The target is photosystem reaction center subunit H from Methylobacterium.

Target sequence: MTRSLTALLLAGSLAHSARAQEEQPPEKPPGPPPTAAEARAERQKNSAAKLAGLLAFVETSCPDLKPNTERLNAVVSGLGVAPDDLAQGDLKLRSRAYTEIYGKDVPANCARAAENFGETGRTIPGLIAKR

Starting nanobody, numbered sequentially along the chain: EVQLVESGGGLVQPGGSLRLSCAASGFTYFFYVDSWVRQAPGKGLEWIGRIWSGGSTEYNPSLESLVTISRDNSKNTLYLQMNSLRAEDTATYYCARESNIFPDEDDDYDAYWGQGTTVTVSS

Here is the predicted structure of the unmutated complex.
Amino acid sequence: MTRSLTALLLAGSLAHSARAQEEQPPEKPPGPPPTAAEARAERQKNSAAKLAGLLAFVETSCPDLKPNTERLNAVVSGLGVAPDDLAQGDLKLRSRAYTEIYGKDVPANCARAAENFGETGRTIPGLIAKR
Amino acid sequence: EVQLVESGGGLVQPGGSLRLSCAASGFTYFFYVDSWVRQAPGKGLEWIGRIWSGGSTEYNPSLESLVTISRDNSKNTLYLQMNSLRAEDTATYYCARESNIFPDEDDDYDAYWGQGTTVTVSS
Repeated sequence: MTRSLTALLLAGSLAHSARAQEEQPPEKPPGPPPTAAEARAERQKNSAAKLAGLLAFVETSCPDLKPNTERLNAVVSGLGVAPDDLAQGDLKLRSRAYTEIYGKDVPANCARAAENFGETGRTIPGLIAKR
Repeated sequence: EVQLVESGGGLVQPGGSLRLSCAASGFTYFFYVDSWVRQAPGKGLEWIGRIWSGGSTEYNPSLESLVTISRDNSKNTLYLQMNSLRAEDTATYYCARESNIFPDEDDDYDAYWGQGTTVTVSS
């Protein structure tokens, strides 16, 4: 029997296999909690907004780097988010908030963006290129 | 429904080699970091290594010379090659997968574990 486990620590040399689930609280009065799928979809929306916000930050604040908008659109679509939804409403506001946050430490955030998303990026290669 | 299933465990003699597999199914996107972790009888979890979605790998320094992690994307399968096995390598071996797009940040993300496959190194 295979179950999805959340919040397990898998960083570096520390990990917990088959970690017992935390004790579940009693049912809440305001309504049912979100399903795992709903929670995942919300995280994917936030990741899409965060990627868009980071690449906007890179465009304006990292002179040696250039975002790849076509690849960003493909990645966002793969997360289940229409790219047009990042141009308005809640996701646009989230995206702009992330851009402001990244602007608080330009050297560090330009370096992290290249490390994770550059040509040989750890997580999503090719979202950012050298100019 | 997402699932990770390990296979390839069994009895092997000291000095032998073994390749473990972890078959993934039900995942709808490709931004994953995959790890191997083991637990010897009566011990805690020991991280073996990970492979990032971009293909780079990291290893527990104490195991680095003995193990190799790889992934075959066409088969959606993660592998652990182990060589020069010793009695202390007897353990249950697990694969784990997580979405970790922003690894240097305090983000909430999904994590999944397999059921494990047992390796016994004995004469």

All structures and effects on binding described here are computed predictions, not laboratory measurements.

## Variant 1

Are Ile101Leu and Tyr109Asp together likely to harm binding?

Prediction: Yes, likely harmful. In the binder's CDR3, Ile101 rests against target Phe117 and Ile124 and makes a backbone hydrogen bond to Thr123, while binder Tyr109 grazes target Leu8 and Arg43. The variant has no reliable modelled complex, so contacts cannot show which substitution is responsible.

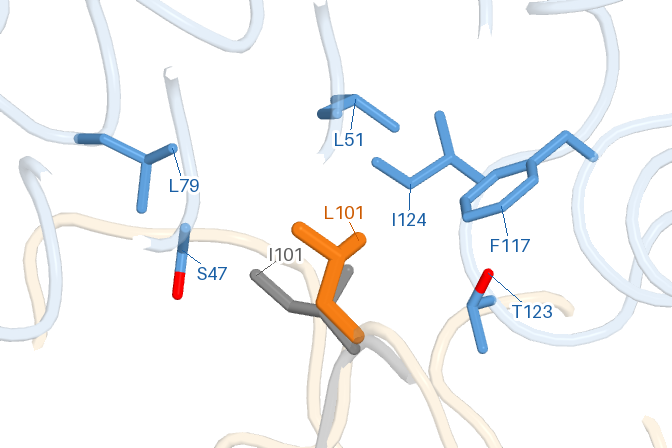
Ile101Leu, with the old side chain gray, the new one orange, and target residues including Phe117 and Ile124 blue. Only one of the repeated predictions is pictured each time, with dashes for its possible hydrogen bonds; the text follows the consensus of the predictions, so the two can differ.

## Variant 2

If we introduce Glu105Asp, should the binder improve?

Prediction: No, expect a large decline. Glu105 in CDR3 forms a salt bridge with target Lys50 and both touches and hydrogen-bonds to target Tyr102. Aspartate keeps the charge but is one carbon shorter, so reach may matter, though the variant cannot be placed with confidence.

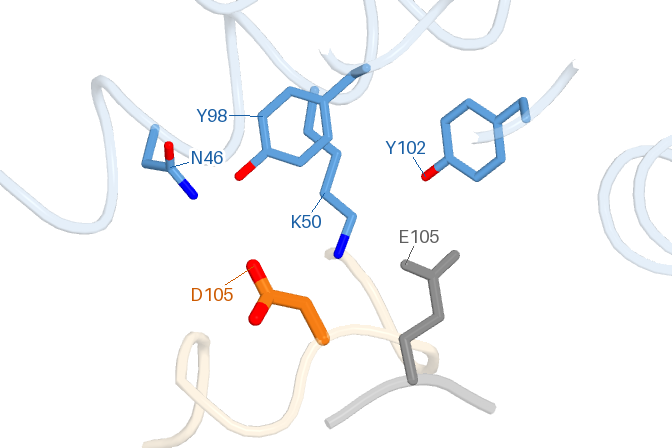
Glu105Asp, overlaid on the incumbent's pose, near target Lys50 and Tyr102.

## Variant 3

Is Glu105Trp likely to strengthen binding?

Prediction: No, it probably weakens it greatly. No dependable pose emerges. Tryptophan is bulky and cannot form the salt bridge to target Lys50. Taken with aspartate, this suggests that the position needs both glutamate's charge and its length.

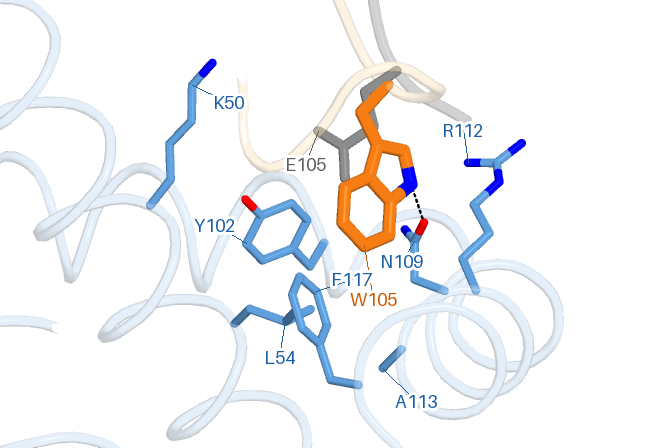
Glu105Trp near target Lys50, Tyr102 and Arg112.

## Variant 4

Would leaving Gly54Asn off the panel mean missing a better binder?

Prediction: Yes, it is expected to bind better. Gly54 in CDR2 offers only a backbone hydrogen bond to target Arg122. In a shifted pose, asparagine hydrogen-bonds to the backbone of target Thr120 and lies against Gly121 and Arg122, plausibly gripping more of this loop. This variant becomes the incumbent.

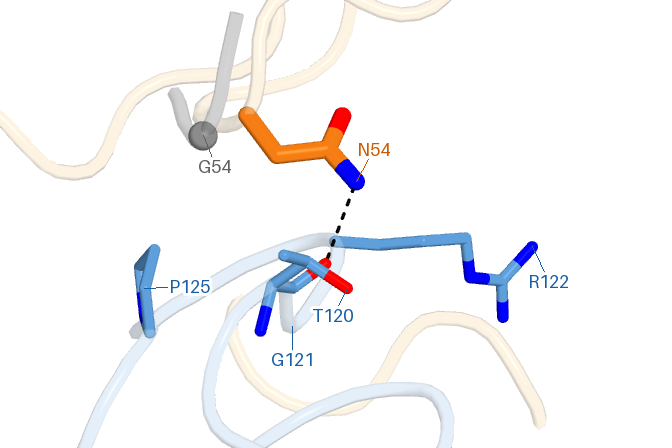
Gly54Asn beside target Thr120, Gly121 and Arg122.

## Variant 5

Is there any binding penalty from Phe102Trp?

Prediction: Yes, a large computed penalty. Phe102 in CDR3 nestles against Lys50, Leu51 and Phe117 on the target's helices. The larger indole may not fit there, although the variant yields no trustworthy pose to confirm crowding.

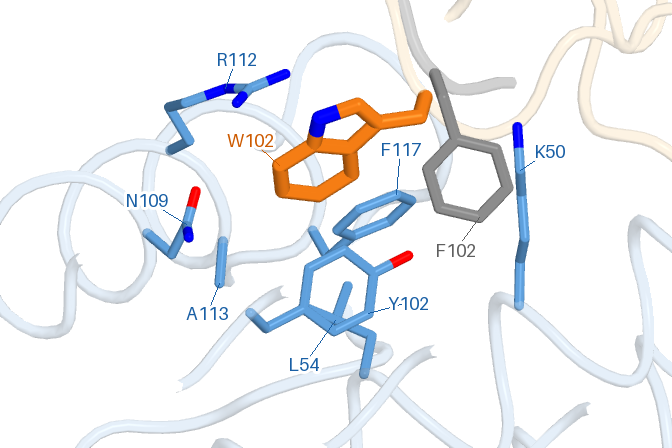
Phe102Trp near target Lys50, Leu54 and Phe117.

## Variant 6

Are Trp52Asp and Glu58Gln together likely to harm binding?

Prediction: Yes, likely very harmful. In CDR2, Trp52 leans on target Arg122 and Thr123, whereas Glu58 has no steady contact. Losing the broad ring is the more plausible cause, but the substitutions come together and the variant's placement is uncertain.

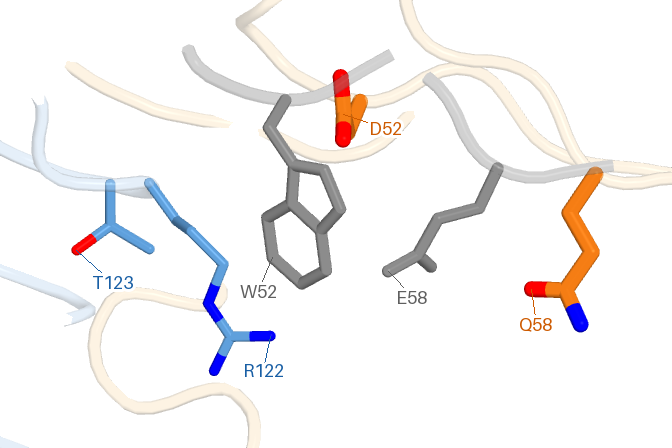
Trp52Asp and Glu58Gln with target Arg122 and Thr123.

## Variant 7

If we introduce Ser53Ala and Ala111Thr, should the binder improve?

Prediction: Yes, improvement is expected. In CDR2, alanine loses serine's hydrogen bond to the backbone of target Thr123, but still touches that residue and keeps a backbone hydrogen bond to Arg122. Binder position 111 in CDR3 has no steady contact before or after. The pose shifts, and the contacts do not explain the gain. Both substitutions join Gly54Asn in the incumbent.

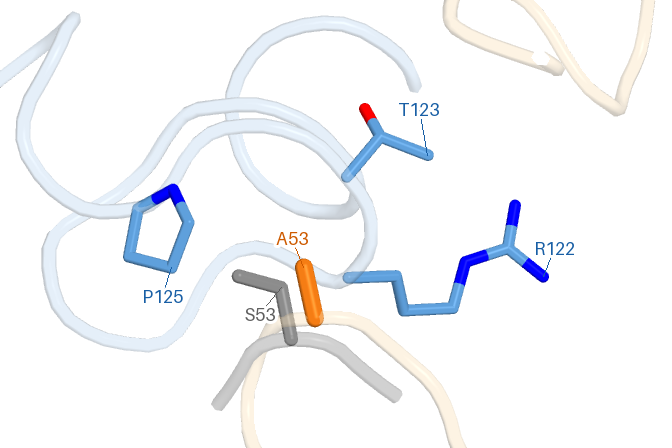
Ser53Ala beside target Arg122, Thr123 and Pro125.

## Variant 8

Is Tyr109Phe likely to strengthen binding?

Prediction: No, probably neutral. Either ring only brushes target Arg43, so the hydroxyl seems dispensable. As the pose shifts, binder Asp107 gains packing against target Lys50, while binder Phe31 leaves target Val75 and binder Asp104 loses its hydrogen bond to target Asn116. The incumbent stays.

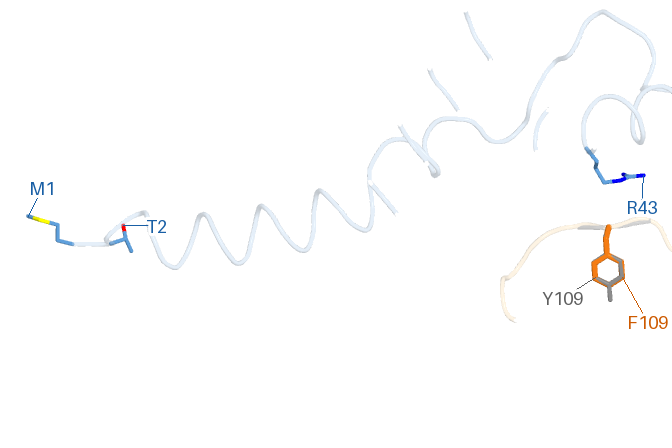
Tyr109Phe near target Met1, Thr2 and Arg43.

## Variant 9

Would skipping Ile101Leu with Tyr109Asp on the present incumbent mean missing a better binder?

Prediction: No, modelled binding declines again. Leucine keeps the backbone hydrogen bond to target Thr123 and contact with Ile124, but loses Leu79 and Phe117. Aspartate, like tyrosine, hardly reaches target Arg43. The pose shifts, and binder Asp104 loses its bond to target Asn116. This pair alone cannot apportion the decline.

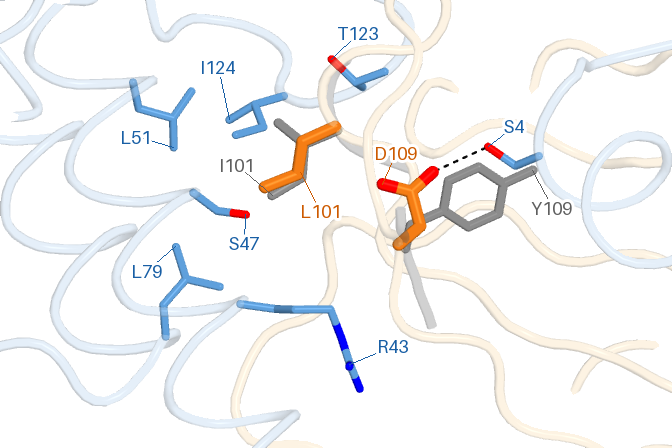
Ile101Leu and Tyr109Asp with target Arg43, Leu79, Thr123 and Ile124.

## Variant 10

Is there any binding penalty from Ile101Leu alone?

Prediction: None expected, and no bonus either. Leucine again loses target Leu79 and Phe117, and the bond from binder Asp104 to target Asn116 again disappears, so these losses appear tolerable. That implicates Tyr109Asp, alone or in combination, in the pair's decline, though its scant contact does not explain why. The incumbent keeps Ile101.

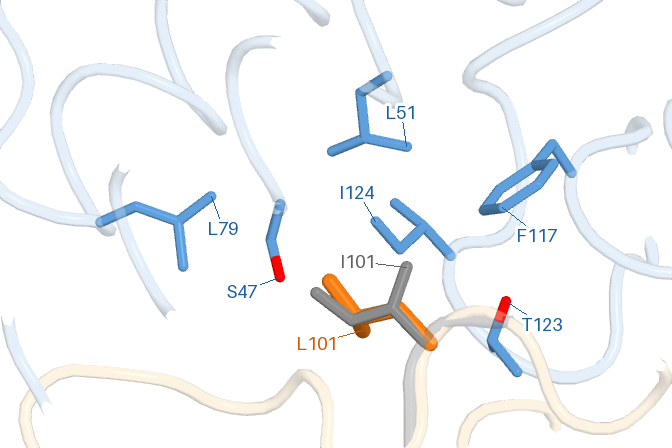
Ile101Leu among target Leu79, Phe117, Thr123 and Ile124.

## Variant 11

Are Pro103Gln and Asp110Lys together likely to harm binding?

Prediction: Yes, likely very harmful. In CDR3, Pro103 sits against target Asn116 and Thr123, while Asp110 touches target Arg40 and forms a salt bridge with Arg43. The variant has no convincing pose. Removing proline may loosen the loop, and lysine may repel the arginines, but neither effect is isolated.

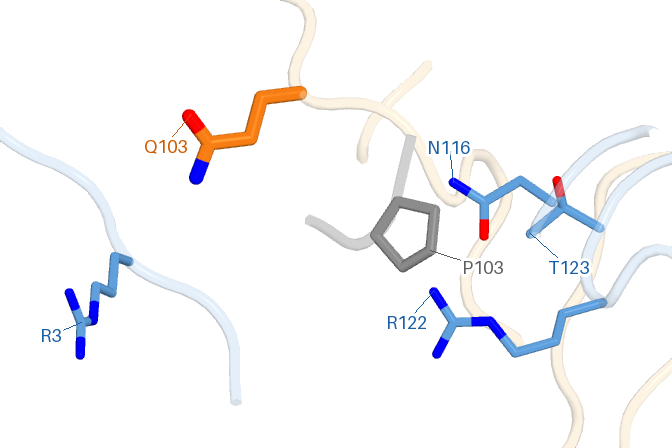
Pro103Gln, overlaid on the incumbent's pose, near target Asn116, Arg122 and Thr123.

## Variant 12

If we introduce Ser35Val and Asn100Thr, should the binder improve?

Prediction: No, expect no meaningful change. Position 35 in CDR1 has no steady target contact in either form, and position 100 in CDR3 only skims target Thr123, so little seems at stake. The pose shifts and binder Phe31 leaves target Val75. Neither substitution is kept.

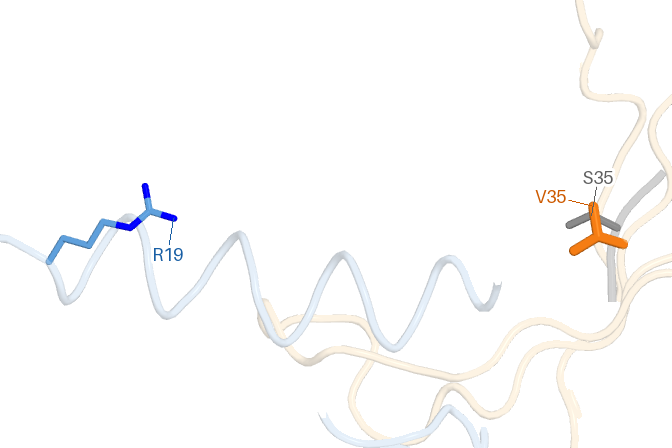
Ser35Val with target Arg19.

## Variant 13

Is Asp110Tyr likely to strengthen binding?

Prediction: No, it probably weakens it. Tyrosine lies against target Arg40 and Arg43 but forfeits the salt bridge, and the shifted pose takes binder Phe31 off target Val75. Ring packing apparently cannot replace a negative charge beside these arginines.

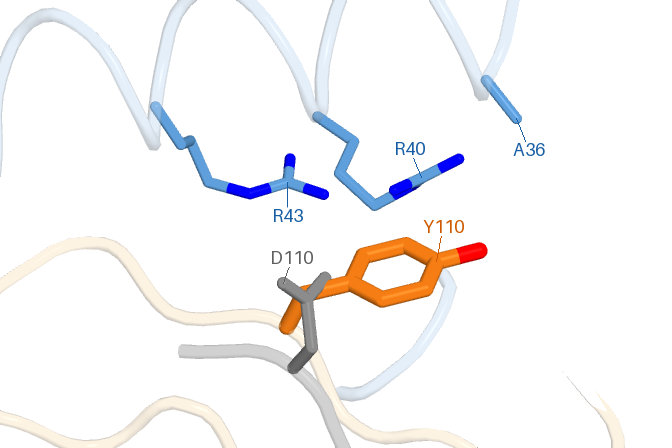
Asp110Tyr near target Ala36, Arg40 and Arg43.

## Variant 14

Would leaving Asp108Leu off the panel mean missing a better binder?

Prediction: No, it is expected to bind about the same. Although the pose shifts, both side chains at this CDR3 position make only glancing contact with target Arg43. Unlike its neighbour Asp110, Asp108 has no salt bridge to lose, which may explain the tolerance. The incumbent stays.

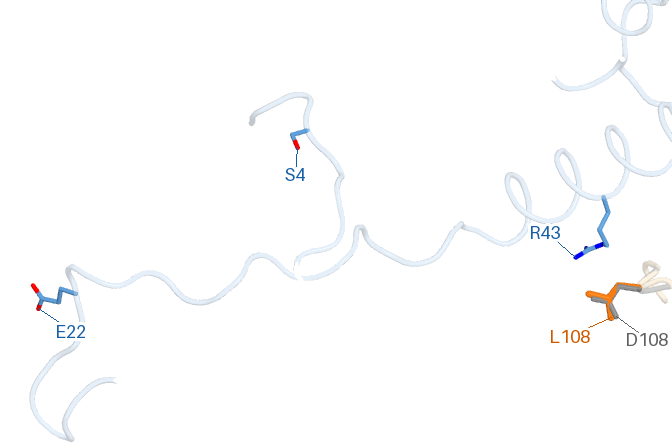
Asp108Leu near target Ser4, Glu22 and Arg43.

## Variant 15

Is there any binding penalty from Phe31Tyr?

Prediction: None computed, and no bonus either. Phe31 in CDR1 touches target Val75 and Ile124. In a shifted pose, tyrosine keeps Ile124, trades Val75 for Pro125 and hydrogen-bonds to target Arg71, while binder Asp104 loses its bond to target Asn116. Gains and losses may cancel, and Phe31 stays.

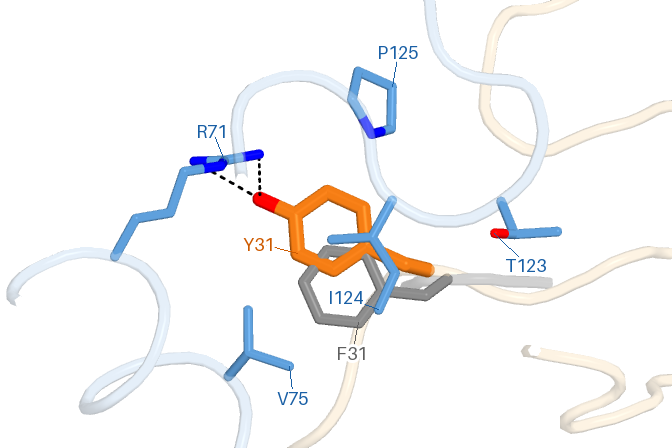
Phe31Tyr among target Arg71, Val75, Ile124 and Pro125.

## Variant 16

Is Asp107Gln likely to harm binding?

Prediction: No, likely neutral. This CDR3 residue exchanges a salt bridge with target Lys50 for a hydrogen bond and packing, and binder Phe31 leaves target Val75. A neutral partner may suffice because binder Glu105 also pairs with that lysine. The incumbent is unchanged.

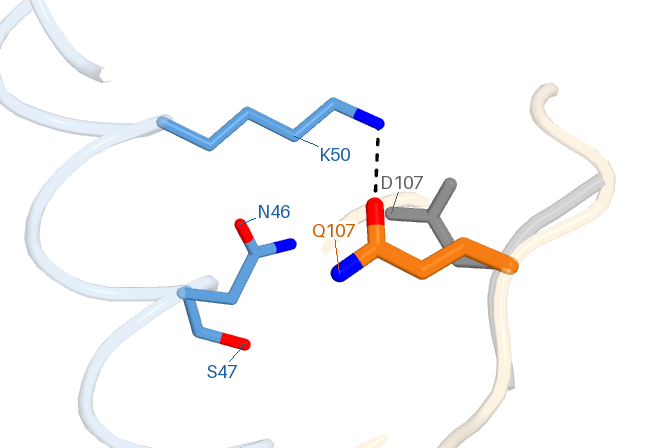
Asp107Gln beside target Asn46, Ser47 and Lys50.

## Variant 17

If we introduce Asp110Gln, should the binder improve?

Prediction: No, expect a large decline. The salt bridge to target Arg43 becomes a hydrogen bond, and contact with Arg40 disappears. The pose shifts, and binder Asp104 loses its bond to target Asn116. Glutamine may fare worse than tyrosine because it surrenders packing as well as charge.

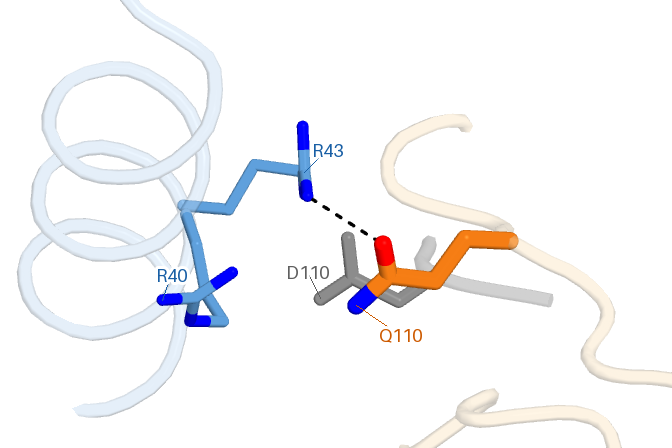
Asp110Gln beside target Arg40 and Arg43.

## Variant 18

Is Trp52Tyr likely to strengthen binding?

Prediction: No, it probably weakens it. The smaller ring keeps target Arg122 but loses Thr123. Binder Phe31 also leaves target Val75, and binder Asp104 loses its bond to target Asn116. Tryptophan's breadth seems to suit this loop, consistent with the variant carrying Trp52Asp.

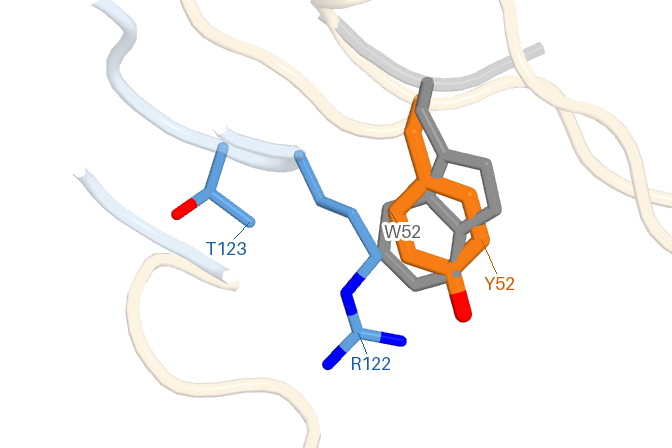
Trp52Tyr beside target Arg122 and Thr123.

## What the target wants

The best design is variant 7, carrying Ser53Ala, Gly54Asn and Ala111Thr. It is predicted to bind far better than the start, with a confidently modelled interface.

Final sequence: EVQLVESGGGLVQPGGSLRLSCAASGFTYFFYVDSWVRQAPGKGLEWIGRIWANGSTEYNPSLESLVTISRDNSKNTLYLQMNSLRAEDTATYYCARESNIFPDEDDDYDTYWGQGTTVTVSS

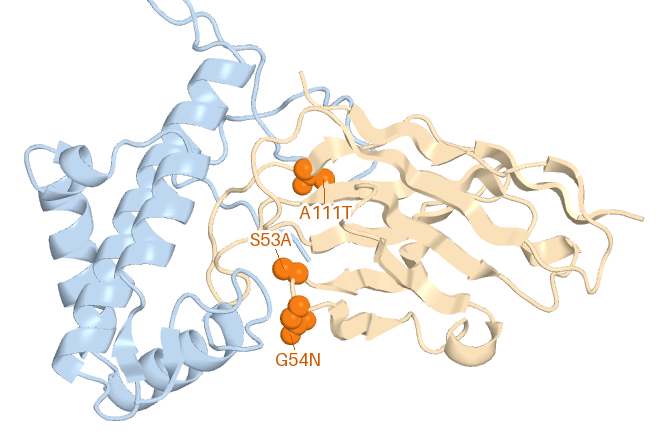
The final complex, with the target pale blue, the binder pale orange and side chains that differ from the start as orange spheres.

Along the target's helices, the predictions favor well-placed acids in CDR3: Glu105 reaching target Lys50 and Tyr102, and Asp110 beside target Arg40 and Arg43. They also favor moderately sized hydrophobic side chains, with Phe102 against target Leu51 and Phe117, and isoleucine or leucine at binder position 101.

At the target loop from Thr120 to Ile124, they favor a broad Trp52 and a hydrogen-bonding Asn54 in CDR2. Binder Ala53 and Thr111 are supported only as a pair. Binder Pro103 and Asp104 also meet this loop, the latter through a salt bridge to target Arg122, but neither is tested alone.

Binder positions 31, 35, 100, 107 and 108 tolerate the substitutions tried without predicted gain, and position 109 accepts tyrosine or phenylalanine. The predictions disfavor shortening Glu105 or making it bulky and neutral, removing the charge of Asp110, enlarging Phe102, shrinking Trp52 and, less certainly, placing aspartate at 109.